# Side-chain changes in a minibinder against a Saganbacteria nucleotidyltransferase domain

The site posed a mixed chemical problem: acidic, basic and aromatic side chains lay close together, so a binder had to accommodate both kinds of charge while covering nonpolar surface. The target was a polymerase beta nucleotidyltransferase domain-containing protein from Saganbacteria, possibly a single domain of it, and the binder was a 63-residue miniprotein.

Target sequence: MFKRKLKMVTKEKADKVVDEIKKAVEPDEIYLFGSYVSGQTKENSDLDICIIKNDVKDKHQLLLKAKKSLINIGLPIDMLLFSKEGFTRRQNIWGSVQYEIFHKGRKVYGK

Starting binder sequence: VPPLFPEEMIKSEEDILGALYRLIGVVREHGSVAAIPEEDLRAARRYSRRTPRARRLFRRIVN

A model of the two together, with the target as the first chain:
């Protein structure tokens, strides 16, 4: 029972993840998408996150820093990172991941 | 009607991920991987082998 609750994506855990990413990455925007946003989370459901940040010199290192800041939250987390222009350019292209995030996701931080 | 896994549009990992997330959505909406046409599932399997992230997403579709 206790172990099962630790693996659920709750609003409290999602809020904590967002706060940690804001500190580690200093993003311009954050979207949540996938199963958390579709309204039903199950045990072991991933939390799907899109980070929008301009002027990233090393995308891999920034994502690694973010992943390290989340290591103790106990959720499987998938993260994507785009510049604002890169995201906007494709957000209305059917079949793109940016389309899925923009139209089916939820912006939880940023303008 | 375009395919759910549109191989002709795949130019990068981001396109593979978009298609895989869409297939995850189809399975959730219909409750079964059987809702995915066989051709789309085969293409998803082939393209998902290219990166660890894509492989993980494909496992979400079939499990």

All structures and binding effects came from a prediction model and are presumably reasonable estimates, but none was measured. Each candidate carried one change and was compared with the parent, the best design up to that point.

## 1. M9→P

Binder M9, in a loop, only grazed target W94. The model suggested that M9→P left affinity about where it was, and the parent was retained. Proline made no stable target contact, while binder R22 gained packing and a backbone hydrogen bond at target G95. The methionine contact was probably too marginal here to be missed.

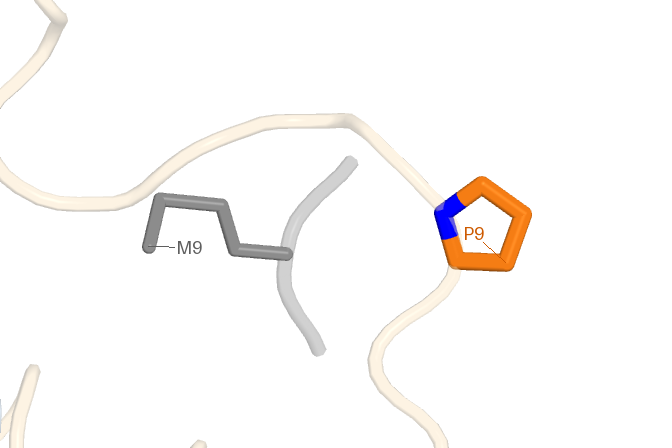
M9→P with the old binder superposed on the new pose and no target residue near enough to draw; close-ups show old side chains in gray, new ones in orange and target residues in blue. Each close-up shows one of several predicted models, with close polar atoms joined by dashes; a bond that most other predictions lack is treated as absent in the text.

## 2. G18→L

Binder G18, in helix 1, lay in light contact with target G95, S96, V97 and E100. When G18→L was introduced, predicted binding weakened, and the change was dropped. The candidate could not be placed reliably on the target. Glycine probably allowed a close approach that left no room for leucine.

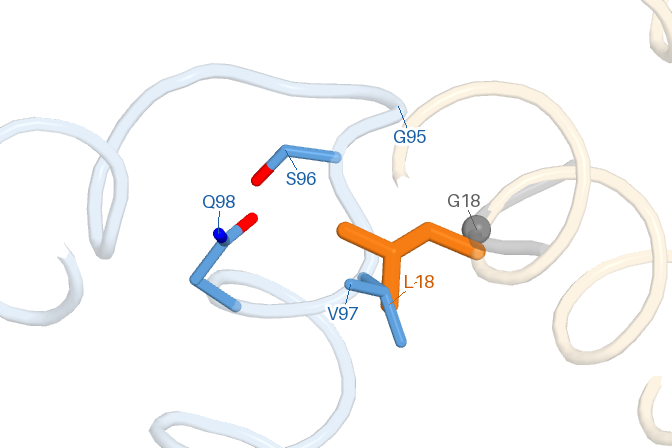
G18→L superposed on the parent's pose, with target G95, S96, V97 and Q98.

## 3. R60→Q

Binder R60, in helix 3, packed against target D46 and formed salt bridges with D46, D48 and D78. Under R60→Q, the computed interaction was essentially unaffected, so the parent stayed. Glutamine only brushed target S35 and D46, and binder E14 gained packing against target V97. The contacts did not explain why losing the salt bridges cost so little.

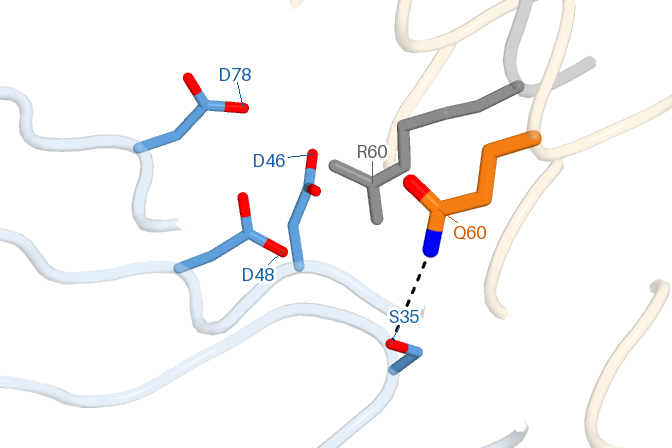
R60→Q with target S35, D46, D48 and D78.

## 4. R22→D

Binder R22, in helix 1, rested against target W94. R22→D brought predicted binding down relative to the parent and was discarded. No dependable bound arrangement emerged. Aspartate probably lacked the reach to cover the tryptophan, and its charge may have been unwelcome near target E100.

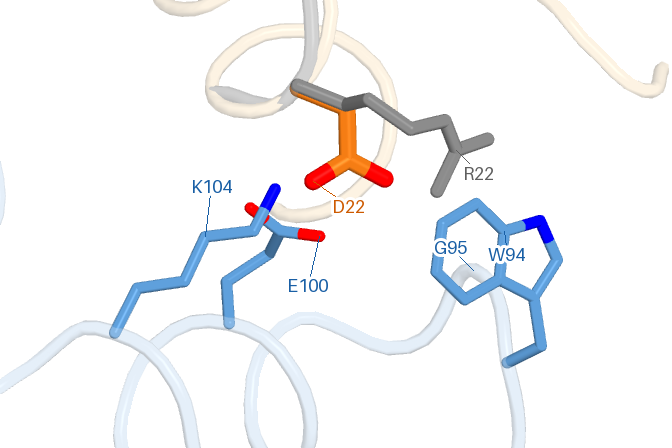
R22→D superposed on the parent's pose, with target W94, G95, E100 and K104.

## 5. R53→L

Binder R53, in helix 3, packed against target L80. Given R53→L, the candidate was expected to roughly equal the parent, and it was not adopted. Leucine made glancing contact with target D78 and L80, while binder R22 gained packing against target E100. The arginine had apparently contributed little in this parent.

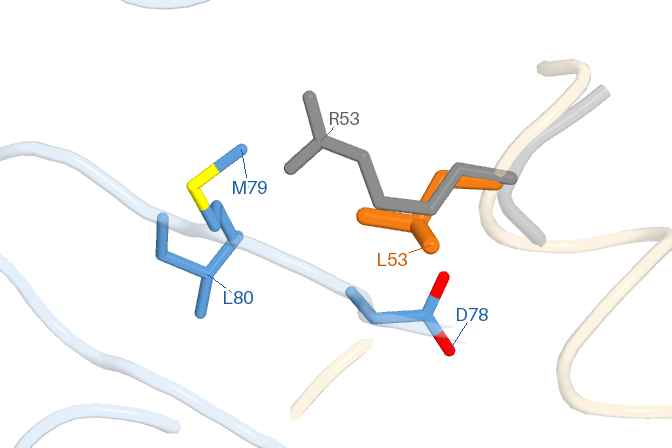
R53→L with target D78, M79 and L80.

## 6. R22→Q

Binder R22 still lay against target W94. R22→Q likely disfavored complex formation and was set aside. The model found no convincing placement for the candidate. Since neutral glutamine also lost ground, the loss of arginine itself seemed to matter, beyond any repulsion of aspartate.

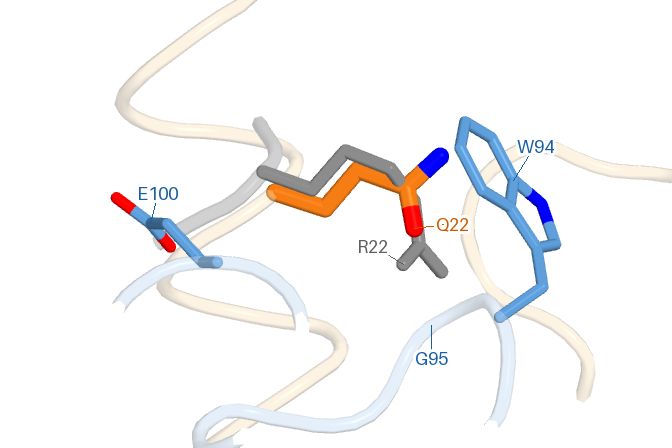
R22→Q with target W94, G95 and E100.

## 7. E14→D

Binder E14, in helix 1, packed against target F82 and hydrogen-bonded to Q98. The model suggested that E14→D raised affinity greatly, and this candidate became the parent.

D14 kept the hydrogen bond to Q98, formed a salt bridge with target R90, packed against V97 and Q98, and made a backbone-to-backbone hydrogen bond with V97. Binder R22 gained packing against target E100 and a hydrogen bond to the G95 backbone, while binder R28 lost its packing on target S35. Aspartate carries the same charge on a side chain one methylene shorter, which probably let helix 1 sit closer to the target.

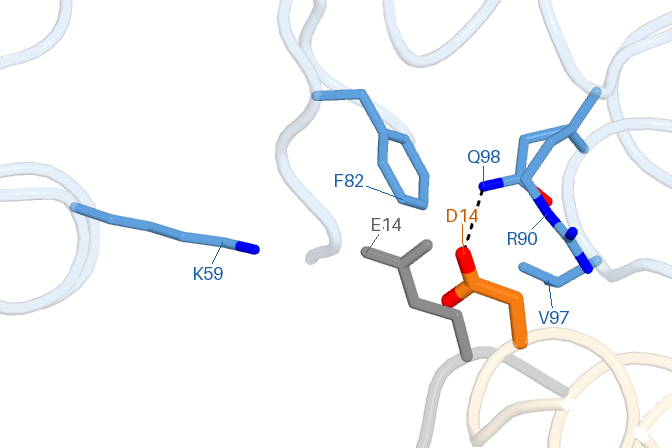
E14→D with target K59, F82, R90, V97 and Q98.

## 8. R60→E

In the D14 parent, binder R60 still paired with target D46, D48 and D78. When R60→E was introduced, predicted binding weakened sharply, and the change was rejected. Glutamate held no lasting target contact. Binder Y21 gained a hydrogen bond to target D48, but binder R22 lost its G95 hydrogen bond and E100 packing. Because glutamine had been tolerated, albeit in the earlier parent, repulsion from the aspartate cluster was a likelier cause than the missing salt bridges alone.

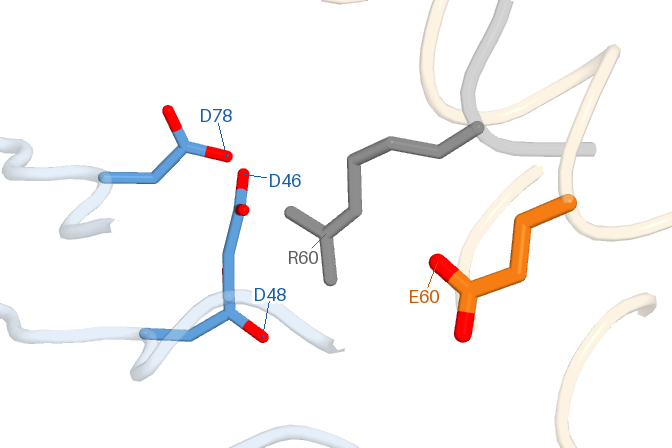
R60→E with target D46, D48 and D78.

## 9. R22→E

Binder R22 now packed against target W94 and E100, formed a salt bridge with E100 and hydrogen-bonded to the G95 backbone. Under R22→E, the modelled interaction was strongly disfavored, so arginine was kept. The candidate's position on the target was uncertain. Glutamate could not donate the hydrogen bond and would presumably repel E100.

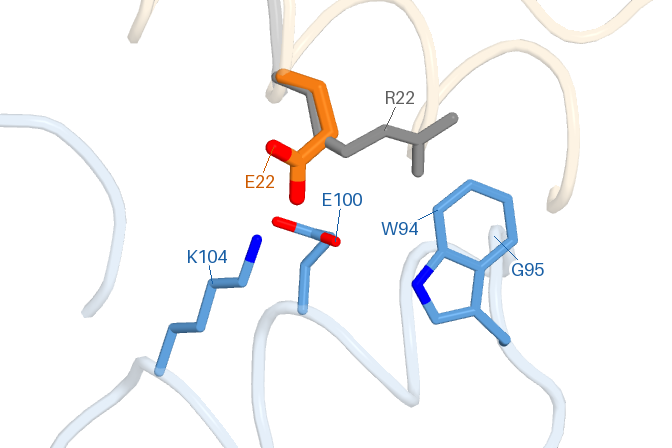
R22→E superposed on the parent's pose, with target W94, G95, E100 and K104.

## 10. M9→A

In this parent, binder M9 packed against target W94. M9→A sent predicted binding far below the parent's and was not kept. Alanine had no persistent contact with the target. Methionine's flexible, nonpolar side chain suits an aromatic ring, and this contact may have mattered more than in the starting design, where it was faint and proline was tolerated.

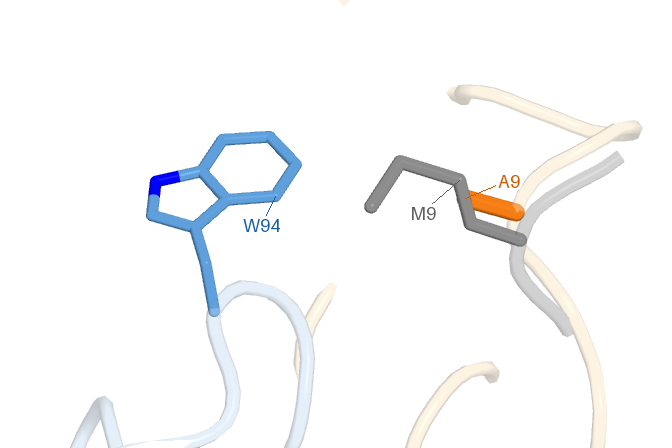
M9→A with target W94.

## 11. S12→E

Binder S12, in the loop before helix 1, just reached target R90. Given S12→E, the candidate was expected to fall short of the parent in binding, and serine was retained. E12 packed against R90 and formed a salt bridge with it, while binder D14 lost its own R90 bridge and gained packing on target F82. The two carboxylates apparently competed for one arginine, and the exchange was a poor one.

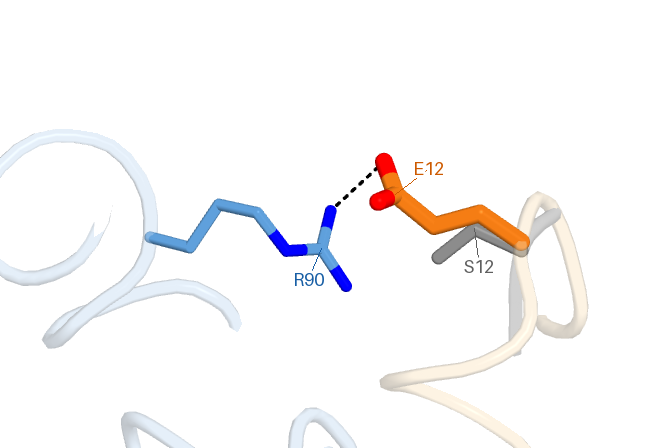
S12→E with target R90.

## 12. R22→K

Binder R22 engaged target W94, G95 and E100. R22→K likely disfavored complex formation by a wide margin and was discarded. No trustworthy complex was obtained. Lysine preserved the positive charge, so the position probably also depended on arginine's flat guanidinium group, which can donate hydrogen bonds in several directions.

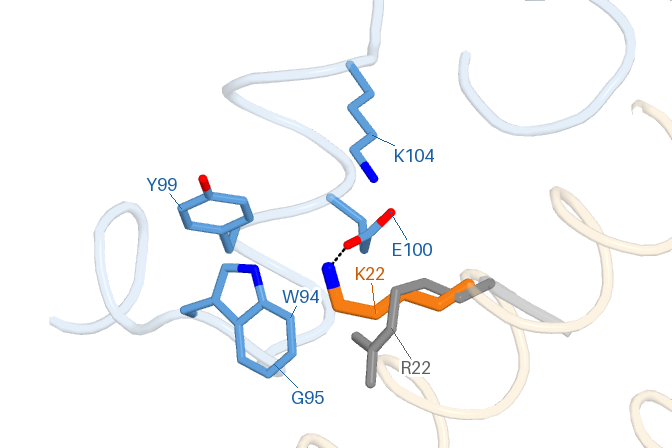
R22→K with target W94, G95, Y99, E100 and K104.

## 13. R22→Q

Glutamine was next placed in the D14 parent, where binder R22 contacted target G95 and E100 as well as W94. The model suggested that R22→Q lowered affinity greatly, and the parent stood. The bound arrangement was again unresolved. The penalty exceeded that in candidate 6, perhaps because arginine now had more interactions to lose.

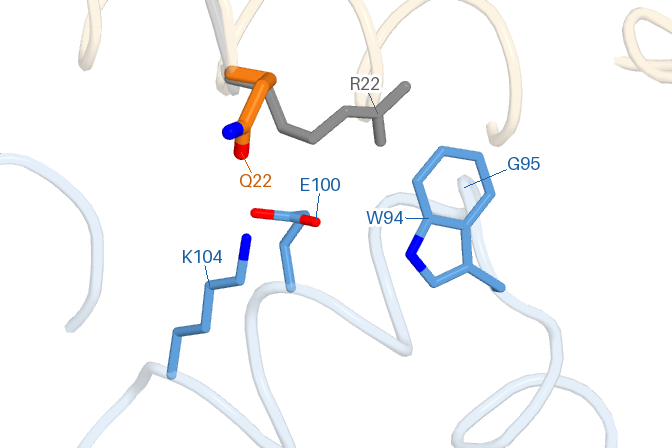
R22→Q superposed on the parent's pose, with target W94, G95 and E100, along with K104.

## 14. G25→T

Binder G25, in helix 1, had no regular contact with the target. When G25→T was introduced, predicted binding weakened severely, and glycine was kept. Threonine made no stable contact either, so the contacts offered no explanation. Its β-branched side chain may have disturbed the helix or its packing.

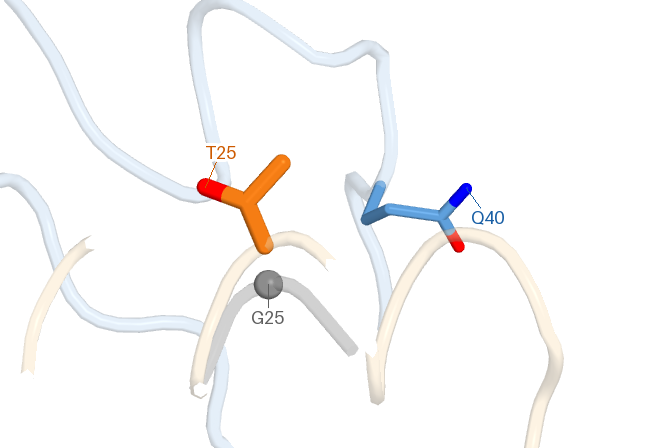
G25→T with target Q40.

## 15. R22→H

Binder R22 spanned target W94, the G95 backbone and the E100 carboxylate. Under R22→H, the computed interaction was heavily disfavored, and the change was dropped. The model did not settle on a credible complex. Histidine is planar but shorter and mostly neutral, so it probably could not reproduce arginine's combination of reach and charge.

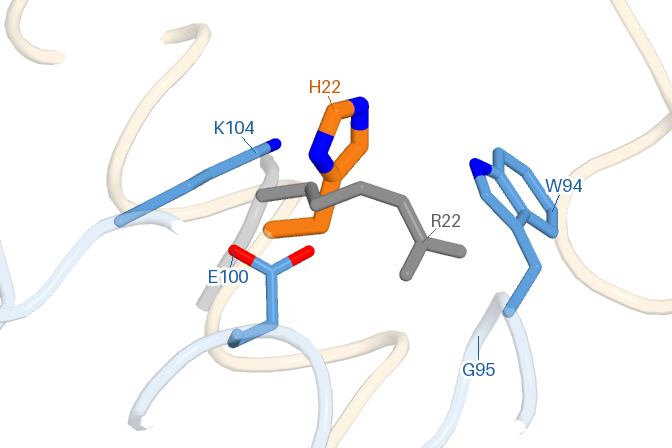
R22→H with target W94, G95, E100 and K104.

## 16. D15→E

Binder D15, in helix 1, formed a salt bridge with target R90. D15→E moved predicted binding up, and this candidate became the parent. E15 gave up the bridge and only skimmed target I93, G95 and S96, while binder R28 came near the like-charged target K42. These contacts did not account for the gain. Glutamate's greater helix propensity, or reduced competition with binder D14 for R90, may have contributed.

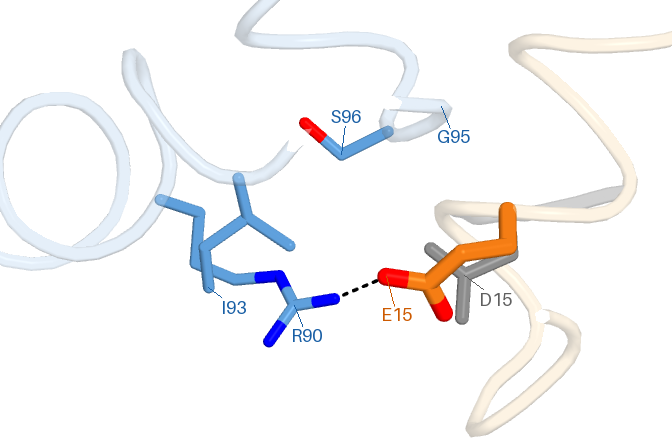
D15→E with target R90, I93, G95 and S96.

## 17. R53→L

In the D14/E15 parent, binder R53 packed against target L80, formed a salt bridge with D78 and hydrogen-bonded to the M79 backbone. Given R53→L, the candidate was expected to bind less well than the parent, and it was not adopted.

Leucine packed against D78 and L80 but could form neither polar interaction. Binder Y21 shifted its hydrogen bond from target D78 to D48, binder R56 gained packing on D78, and binder D14 lost packing on target V97. The same change had been neutral in candidate 5, probably because R53 then lacked these polar contacts.

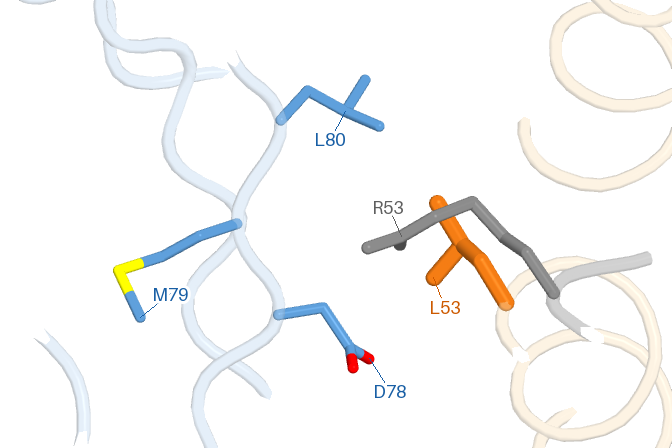
R53→L with target D78, M79 and L80.

## The resulting design

The best design combined E14→D and D15→E. It was predicted to bind far better than the starting binder, and its interface was modelled with confidence.

Final binder sequence: VPPLFPEEMIKSEDEILGALYRLIGVVREHGSVAAIPEEDLRAARRYSRRTPRARRLFRRIVN

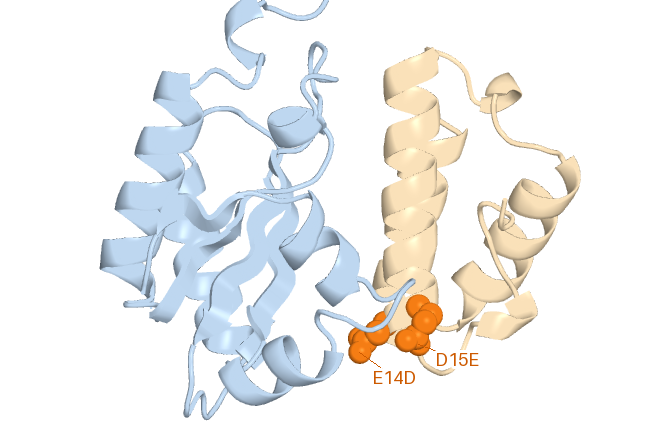
The final complex, with the target in pale blue, the binder in pale orange and the side chains that differ from the start as orange spheres.

## What the predictions favor at this site

In helix 1, the predictions favor a short acid at binder position 14, facing target R90, V97 and Q98, and glutamate over aspartate at 15. Position 22 calls for arginine, reaching target G95 and E100; every replacement tried, including lysine, lowered predicted binding. Glycine is preferred to leucine at 18 and to threonine at 25. In the preceding loop, methionine at 9 covers target W94. Binder L17 and Y21 pack against target V97, and Y21 also against F33, although neither position was varied.

In helix 3, binder R53, R56 and R60 complement the target's acidic patch of D46, D48 and D78. Arginine is favored at 53 once it reaches D78 and the M79 backbone, R56 was not varied, and glutamine was tolerated at 60 in the starting design.

The predictions argue against an acid at binder position 22 or 60, against alanine at 9, and against a glutamate at 12 that competes with D14 for target R90.